Interviewer: What surface does this nanobody cover on its target, Protein C10 from Simkania?

Designer: Mostly helices and an adjoining loop, where a hydrophobic patch lies among charged, largely acidic residues. Every structure and binding outcome here is a prediction, not a measurement.

Interviewer: The target, possibly one domain of the protein, is: MSELVQAQTEIFALLKQKEEQLSKIRASAEPLIEKWQKFLGVILPIQIMIIRKYGYAGNQKGLAEFNEKLVKEAQTNPELKKLNEDKWLYLFKTTFGLKEVKSISLEEAQKMTSEIADAMTSEEFLQKIDEVMSNIQEGSMLERRQRLLDVLLPVQMEVMERYGFPGEEGYVQAQRAMMDFFFDPVVIEAAQRAQDTIFKRAKLMG

The starting nanobody is: DVQLQASGGGSVQAGGSLRLSCVASQNIENFYTVGWYRQVPGSQRERVALIARKYTLYAGSVEGRFTISRDNAKNSIYLQMNNLKPEDSAVYYCRASGSKVYWGQGTQVTVSS

In silico complex, binder last:
Amino acid sequence: MSELVQAQTEIFALLKQKEEQLSKIRASAEPLIEKWQKFLGVILPIQIMIIRKYGYAGNQKGLAEFNEKLVKEAQTNPELKKLNEDKWLYLFKTTFGLKEVKSISLEEAQKMTSEIADAMTSEEFLQKIDEVMSNIQEGSMLERRQRLLDVLLPVQMEVMERYGFPGEEGYVQAQRAMMDFFFDPVVIEAAQRAQDTIFKRAKLMG
Amino acid sequence: DVQLQASGGGSVQAGGSLRLSCVASQNIENFYTVGWYRQVPGSQRERVALIARKYTLYAGSVEGRFTISRDNAKNSIYLQMNNLKPEDSAVYYCRASGSKVYWGQGTQVTVSS
Repeated sequence: MSELVQAQTEIFALLKQKEEQLSKIRASAEPLIEKWQKFLGVILPIQIMIIRKYGYAGNQKGLAEFNEKLVKEAQTNPELKKLNEDKWLYLFKTTFGLKEVKSISLEEAQKMTSEIADAMTSEEFLQKIDEVMSNIQEGSMLERRQRLLDVLLPVQMEVMERYGFPGEEGYVQAQRAMMDFFFDPVVIEAAQRAQDTIFKRAKLMG
Repeated sequence: DVQLQASGGGSVQAGGSLRLSCVASQNIENFYTVGWYRQVPGSQRERVALIARKYTLYAGSVEGRFTISRDNAKNSIYLQMNNLKPEDSAVYYCRASGSKVYWGQGTQVTVSS
């Protein structure tokens, strides 16, 4: 049994033990976008705990490395492919009431991420950030973050819709699909460039 | 299932005004975004104006000339279009986005020189 099959089996078993918590997320009145954030708060600590047992760093870099090996091995390991697909379908049904898990090609992932980054770094959008931040008191980081998200998400979602990910369901599907490509240099560069630019403009980093 | 009914389109001379209305079959407070998009034949639909929570987003080409608003009691979304230009000629669609995306049937706006 490959180490990746063992690790995913442990992850899935622990995630099933969180079914009640995930079901509460599904039942809440919150928008799917906010449910996605709570979902990450449940699954990421479990993933990090298990991948450390298998020699990966317990951080985002370790997760990216683990996911890269998972995606590559799944191409030639039907047991691993099925296990990962079953895990995500279970998570999506339980947490969001979604009956399918969509995928995206590497080429489309690179294009979508680059288009999102271009939209988010445009002078027009950066001026909108300035406008919505214009009356915030110094030191109001929580309010700055919320306002940034409120103007950012519609722009991201417009791009995601063009790639077959419409609405909040599309947002959740796109976020999961992009997890397969967090190791790709084009995807990483676009995402980091966009985040650094908008966080600096919104004064959410030094 | 959500139905959106757009109206208020028509023909107007450059510099004129029009007001578009869109009535939703359900409570528009249930949507993450509501707004207006437009499409010229052969092109993709483009954002004109939308309301996301308490913030509005406008296309740069219409900012200062168009104003989006909503009336939650009437489940209605409005687009006031002032100082219209021939470039604003398009089919205008109202859109509501929640878990899924819903589109109105569109209303034609034609601005003559």

Numbering runs sequentially along each chain, without an antibody scheme. What does the first step, T56Y/V101S, do?

Designer: It makes binding more likely, by the model, and becomes the baseline. In the binder's CDR2, Tyr56 keeps the backbone hydrogen bond that threonine makes to target Lys128. In CDR3, Ser101 still rests against target Pro166, but unlike valine it can hydrogen-bond to target Glu161, as binder Trp103 now does too. Those bonds plausibly help, though neither substitution is tested alone.

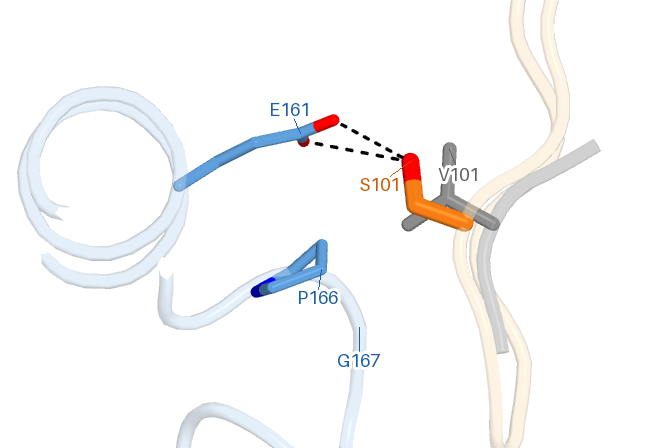
V101S near target Glu161 and Pro166, with the old side chain gray, the new one orange and target residues blue. The close-ups each come from a single predicted structure, whose polar contacts are dashed; the text goes by what most predictions agree on, which may be fewer bonds.

Interviewer: What about R53L/Y58R/G98T/S101P?

Designer: The model finds binding far less likely and cannot place the nanobody reliably. In CDR2, leucine cannot replace Arg53's salt bridges to target Glu34 and Asp150, while Tyr58 only grazes target Glu124. In CDR3, proline removes Ser101's hydroxyl, and threonine may strain the backbone where Gly98 bonds to target Glu168.

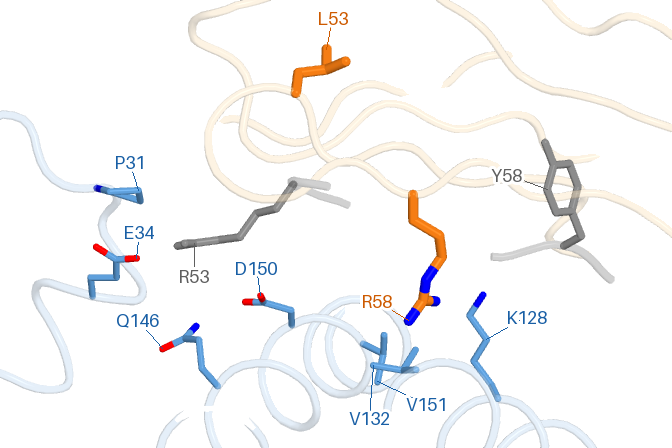
R53L/Y58R overlaid on the earlier pose, near target Glu34, Lys128 and Asp150.

Interviewer: And Y32F/R95W/G98S/S99T?

Designer: Predicted binding is far less likely, with no dependable pose. Phenylalanine keeps the ring of CDR1's Tyr32, but tryptophan cannot reproduce the salt bridge from CDR3's Arg95 to target Glu161. Changing Gly98 and Ser99 may also disturb their backbone pairing with target Glu168 and Glu169.

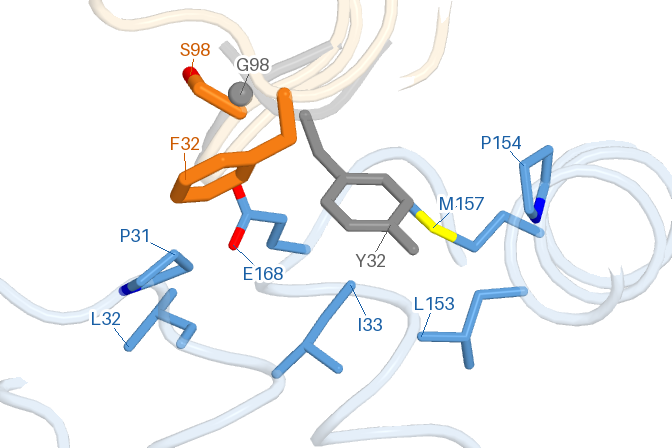
Y32F/G98S overlaid on the earlier pose, near target Ile33, Met157 and Glu168.

Interviewer: How does R53K/R95I fare?

Designer: It is far less likely to bind, by the model, and its placement is uncertain. Both binder arginines form salt bridges in the baseline. Lysine keeps the charge at 53 but has less reach and fewer hydrogen-bond donors, while isoleucine offers target Glu161 no charge at all. Either could be responsible.

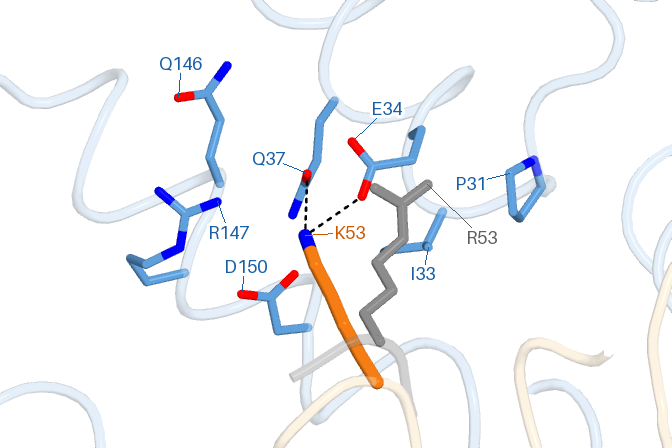
R53K near target Glu34 and Asp150.

Interviewer: What happens with Y32R/A52R?

Designer: Binding becomes less likely in the prediction, and the pose shifts. Binder Tyr32 lies against target Ile33, Leu153, Pro154, Met157 and Glu168, whereas Arg32 holds no consistent contact. In CDR2, Arg52 trades alanine's contact with target Pro154 for a hydrogen bond to Gln37 and a salt bridge to Asp150. These apparently don't compensate for the lost hydrophobic packing.

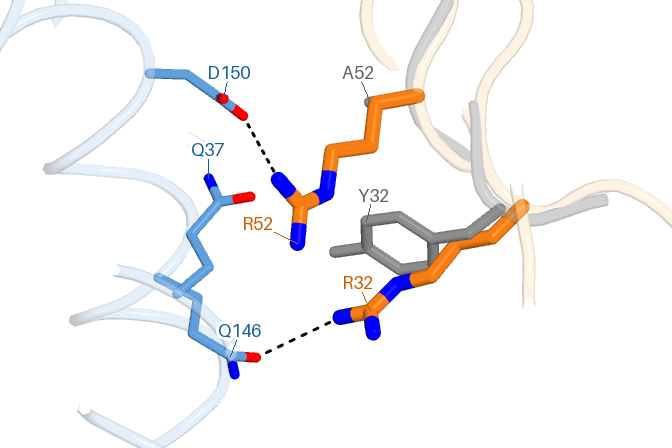
Y32R/A52R with the old binder overlaid on the new pose, near target Gln37 and Asp150.

Interviewer: And Y32F/S101V?

Designer: By the model, this variant is less likely to bind. Phe32 keeps the hydrophobic contacts but loses target Glu168. Val101 still touches target Pro166, yet the hydrogen bonds to Glu161 from binder positions 101 and 103 disappear, as does Lys100's salt bridge to target Glu169. That fits a useful role for serine without isolating it.

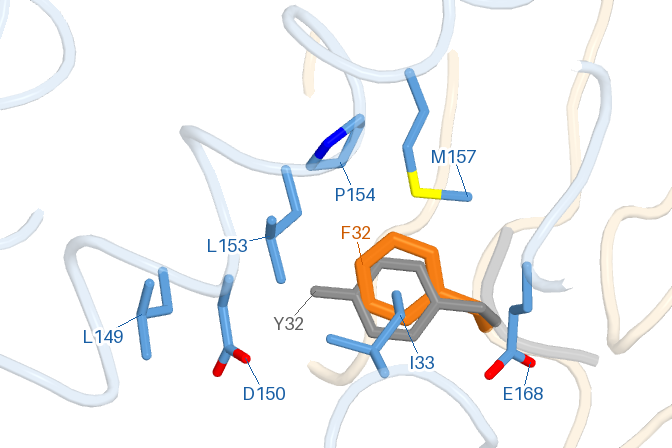
Y32F near target Ile33, Leu153, Pro154 and Met157.

Interviewer: What comes of R53N/A59K/R95N/G98R?

Designer: Binding is far less likely, according to the model, and no convincing complex forms. Short, neutral asparagines cannot sustain either arginine's salt bridges. Adding positive charge at Gly98, or at CDR2's Ala59, which skims target Glu124, brings no rescue. On this acidic surface, where a charge sits seems to matter.

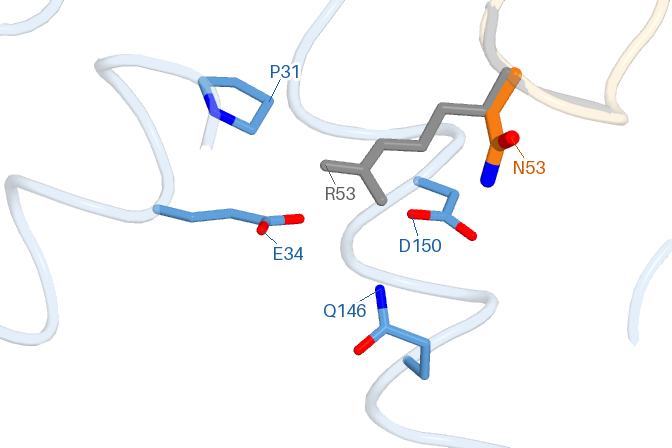
R53N overlaid on the earlier pose, near target Glu34 and Asp150.

Interviewer: How about T33W/Y58D?

Designer: The model rates it far less likely to bind and leaves the pose unresolved. CDR1's Thr33 sits against target Pro154, where tryptophan may be too bulky. Aspartate at binder position 58 could also be repelled by target Glu124.

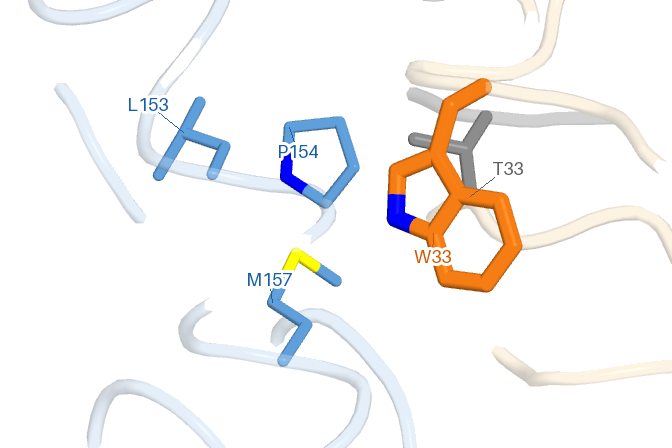
T33W near target Leu153, Pro154 and Met157.

Interviewer: And Y55V/A59N?

Designer: This pair is more likely to bind, by the model, and gives a new baseline. In CDR2, Tyr55 touches target Val132, Arg147, Asp150 and Val151, while the smaller valine retains Val132 and Asp150. Asn59, like alanine, hardly reaches target Glu124. Elsewhere, binder Tyr32 gains a hydrogen bond to Asp150, Gln44 meets target Arg162, and Leu50 replaces Ala52 against target Pro154. The benefit may come from this resettling.

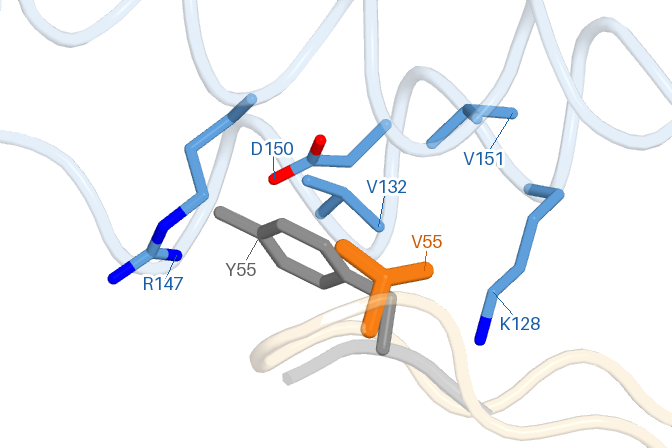
Y55V near target Val132, Arg147, Asp150 and Val151.

Interviewer: What does Y32W/R53L do?

Designer: It makes predicted binding far less likely, with no trustworthy placement. Binder Tyr32 and Arg53 both engage target Asp150 in this baseline, so the step removes a hydroxyl and a charge serving the same carboxylate. Tryptophan might also fit poorly against target Leu153 and Pro154.

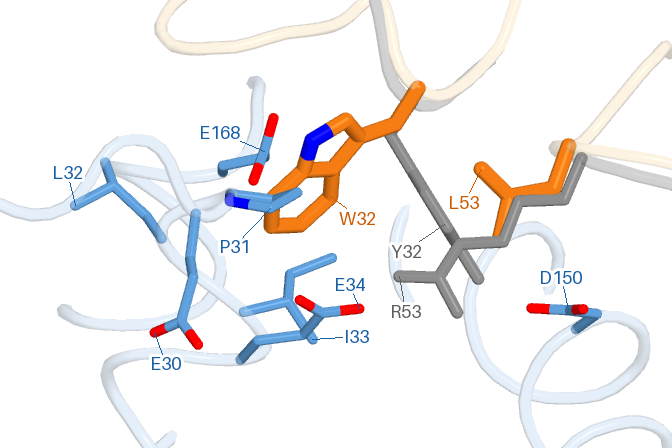
Y32W/R53L overlaid on the earlier pose, near target Ile33, Glu34 and Asp150.

Interviewer: And F31M/Y32F/T33D/K54D?

Designer: The model judges binding more likely, so all four carry forward. In CDR2, Lys54 sits near the like charge of target Arg147, and aspartate turns that into a salt bridge, despite lying close to target Asp150. Phe32 gives up the hydrogen bond to Asp150 but adds target Ile33, Met157 and Glu168 to its packing. In CDR1, Asp33 only brushes Pro154, and position 31 has no lasting contact either way. The charge reversal is an appealing explanation, but the credit can't be divided.

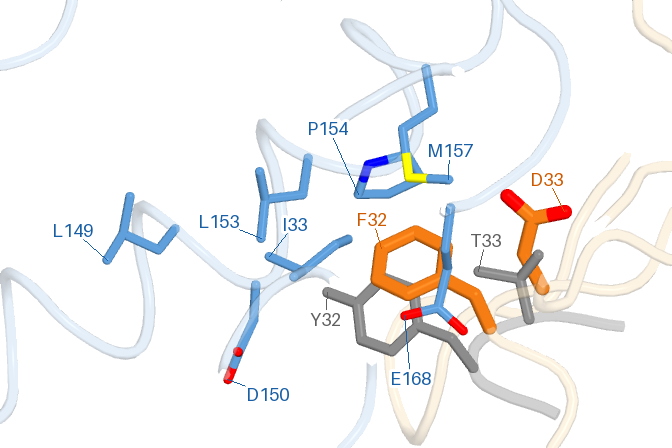
Y32F/T33D near target Ile33, Leu153, Pro154 and Met157.

Interviewer: What about D33F/A52V?

Designer: Binding is far less likely in the model. Binder Phe33 now packs against target Pro154 and Met157, and Val52 reaches Asp150 as well as Pro154. But binder Phe32 loses Pro154, and Glu63 comes near the like charge of target Glu131. The larger side chains may crowd the patch, so added contacts need not mean a better fit.

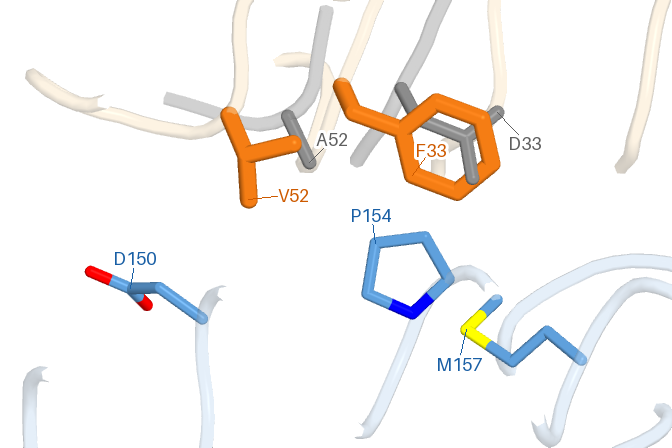
A52V/D33F near target Asp150, Pro154 and Met157.

Interviewer: How does M31F/V55L turn out?

Designer: Far less likely to bind, by the model, and without a reliable pose. Binder position 31 regains its original phenylalanine, and leucine replaces the valine lying against target Asp150 and Val151. Size alone is a poor explanation, since tyrosine fits at 55 in earlier baselines. The contacts leave this unexplained.

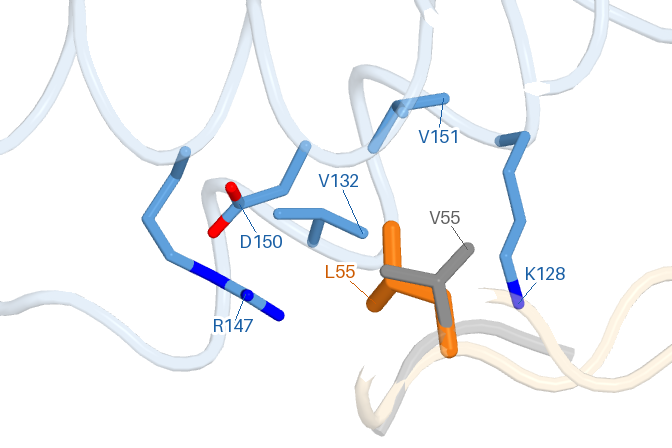
V55L overlaid on the earlier pose, near target Asp150 and Val151.

Interviewer: And L50F/Y56F?

Designer: The prediction makes binding far less likely and settles on no clear pose. CDR2's Leu50 touches target Pro154, where a rigid ring may not fit. Binder Tyr56 bonds to target Lys128 through its backbone, which phenylalanine could also do. That casts suspicion on position 50, without proof.

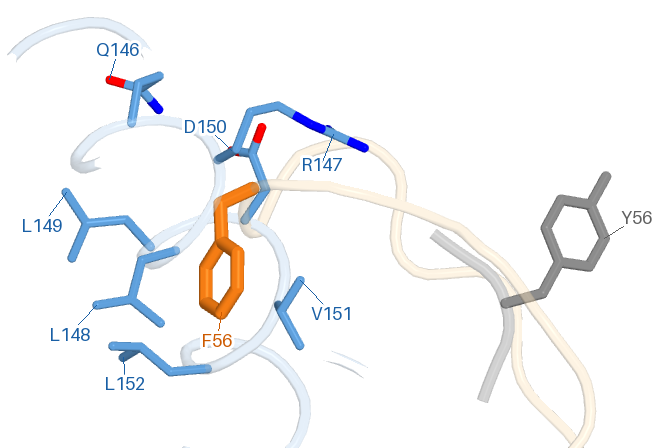
Y56F overlaid on the earlier pose, near target Arg147, Asp150 and Val151.

Interviewer: What happens with S97D/K100N?

Designer: By the model, binding becomes far less likely, and the placement is doubtful. CDR3's Ser97 grazes target Met157 and Gly167, while Lys100 lies against Glu169. Adding an acid and removing a base probably makes this loop a poorer match for the nearby target glutamates.

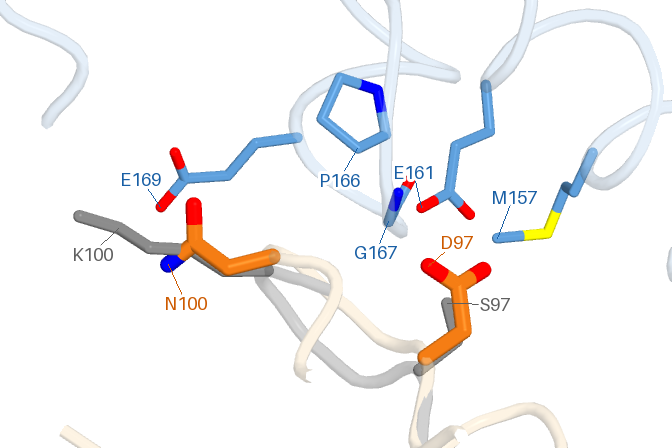
S97D/K100N overlaid on the earlier pose, near target Glu161, Gly167 and Glu169.

Interviewer: And F32L/D54Y/V55L/S99K?

Designer: This variant is far less likely to bind, with no credible pose from the model. It removes the binder's ring from the hydrophobic patch and Asp54's charge from beside target Arg147. It also alters Val55's packing and changes Ser99, whose backbone pairs with target Glu168 and Glu169. No single cause can be picked out.

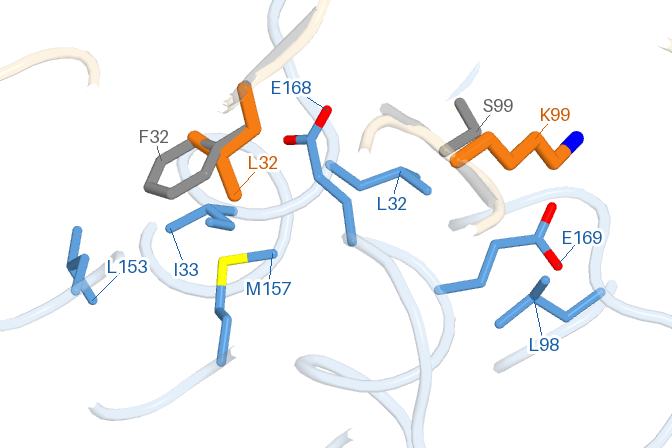
F32L/S99K overlaid on the earlier pose, near target Ile33, Met157, Glu168 and Glu169.

Interviewer: What about F32Y/Y56T/G98N/S101V?

Designer: The model considers it less likely to bind. Binder Thr56 and Asn98 preserve the backbone bonds to target Lys128 and Glu168, but Val101 cannot hydrogen-bond to Glu161. Binder positions 32 and 50 both lose target Pro154, and Arg53 loses its bridge to Asp150. A new salt bridge from binder Lys100 to target Glu169 apparently cannot offset all this.

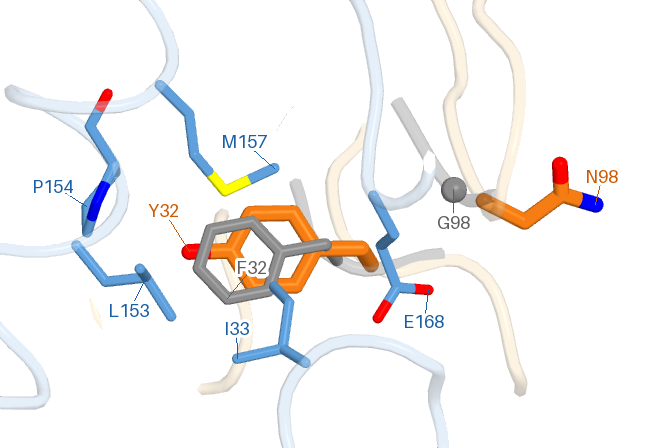
F32Y/G98N near target Ile33, Pro154, Met157 and Glu168.

Interviewer: Which design is best overall?

Designer: The baseline combining T56Y/V101S, Y55V/A59N and F31M/Y32F/T33D/K54D. By the model, it is far more likely to bind than the start, and its interface is confidently predicted.

Its sequence is: DVQLQASGGGSVQAGGSLRLSCVASQNIENMFDVGWYRQVPGSQRERVALIARDVYLYNGSVEGRFTISRDNAKNSIYLQMNNLKPEDSAVYYCRASGSKSYWGQGTQVTVSS

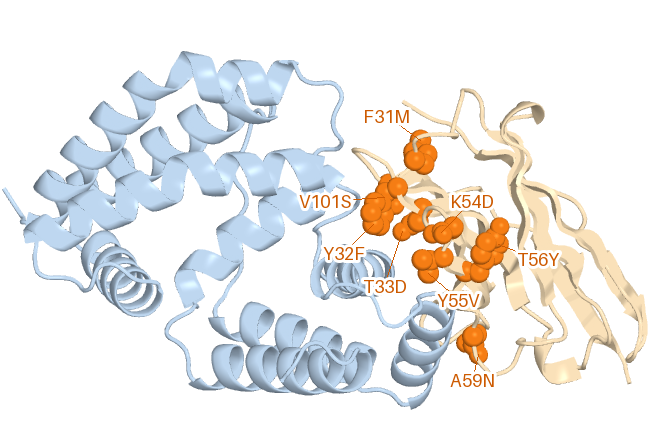
The final complex, with the target pale blue, the binder pale orange and side chains that differ from the start as orange spheres.

Interviewer: So what does this target want from a binder?

Designer: The predictions favor phenylalanine or tyrosine at binder position 32, covering target Ile33, Leu153, Pro154 and Met157, with Leu50, Ala52 and Val55 providing compact packing nearby. They favor matched charges around that patch: binder Arg53 with target Asp150, Asp54 with Arg147, and Arg95 with Glu161. Binder Ser101 and Trp103 also hydrogen-bond to Glu161, while framework Tyr37 and Arg47 hold target Glu158. The backbone of binder Gly98 and Ser99 pairs with target Glu168 and Glu169.

Since substitutions always come in groups, the warnings are inferences. The predictions argue against replacing Arg53 or Arg95, adding bulk at 33, 50 or 52, losing the hydroxyl at 101, or making CDR3 more acidic.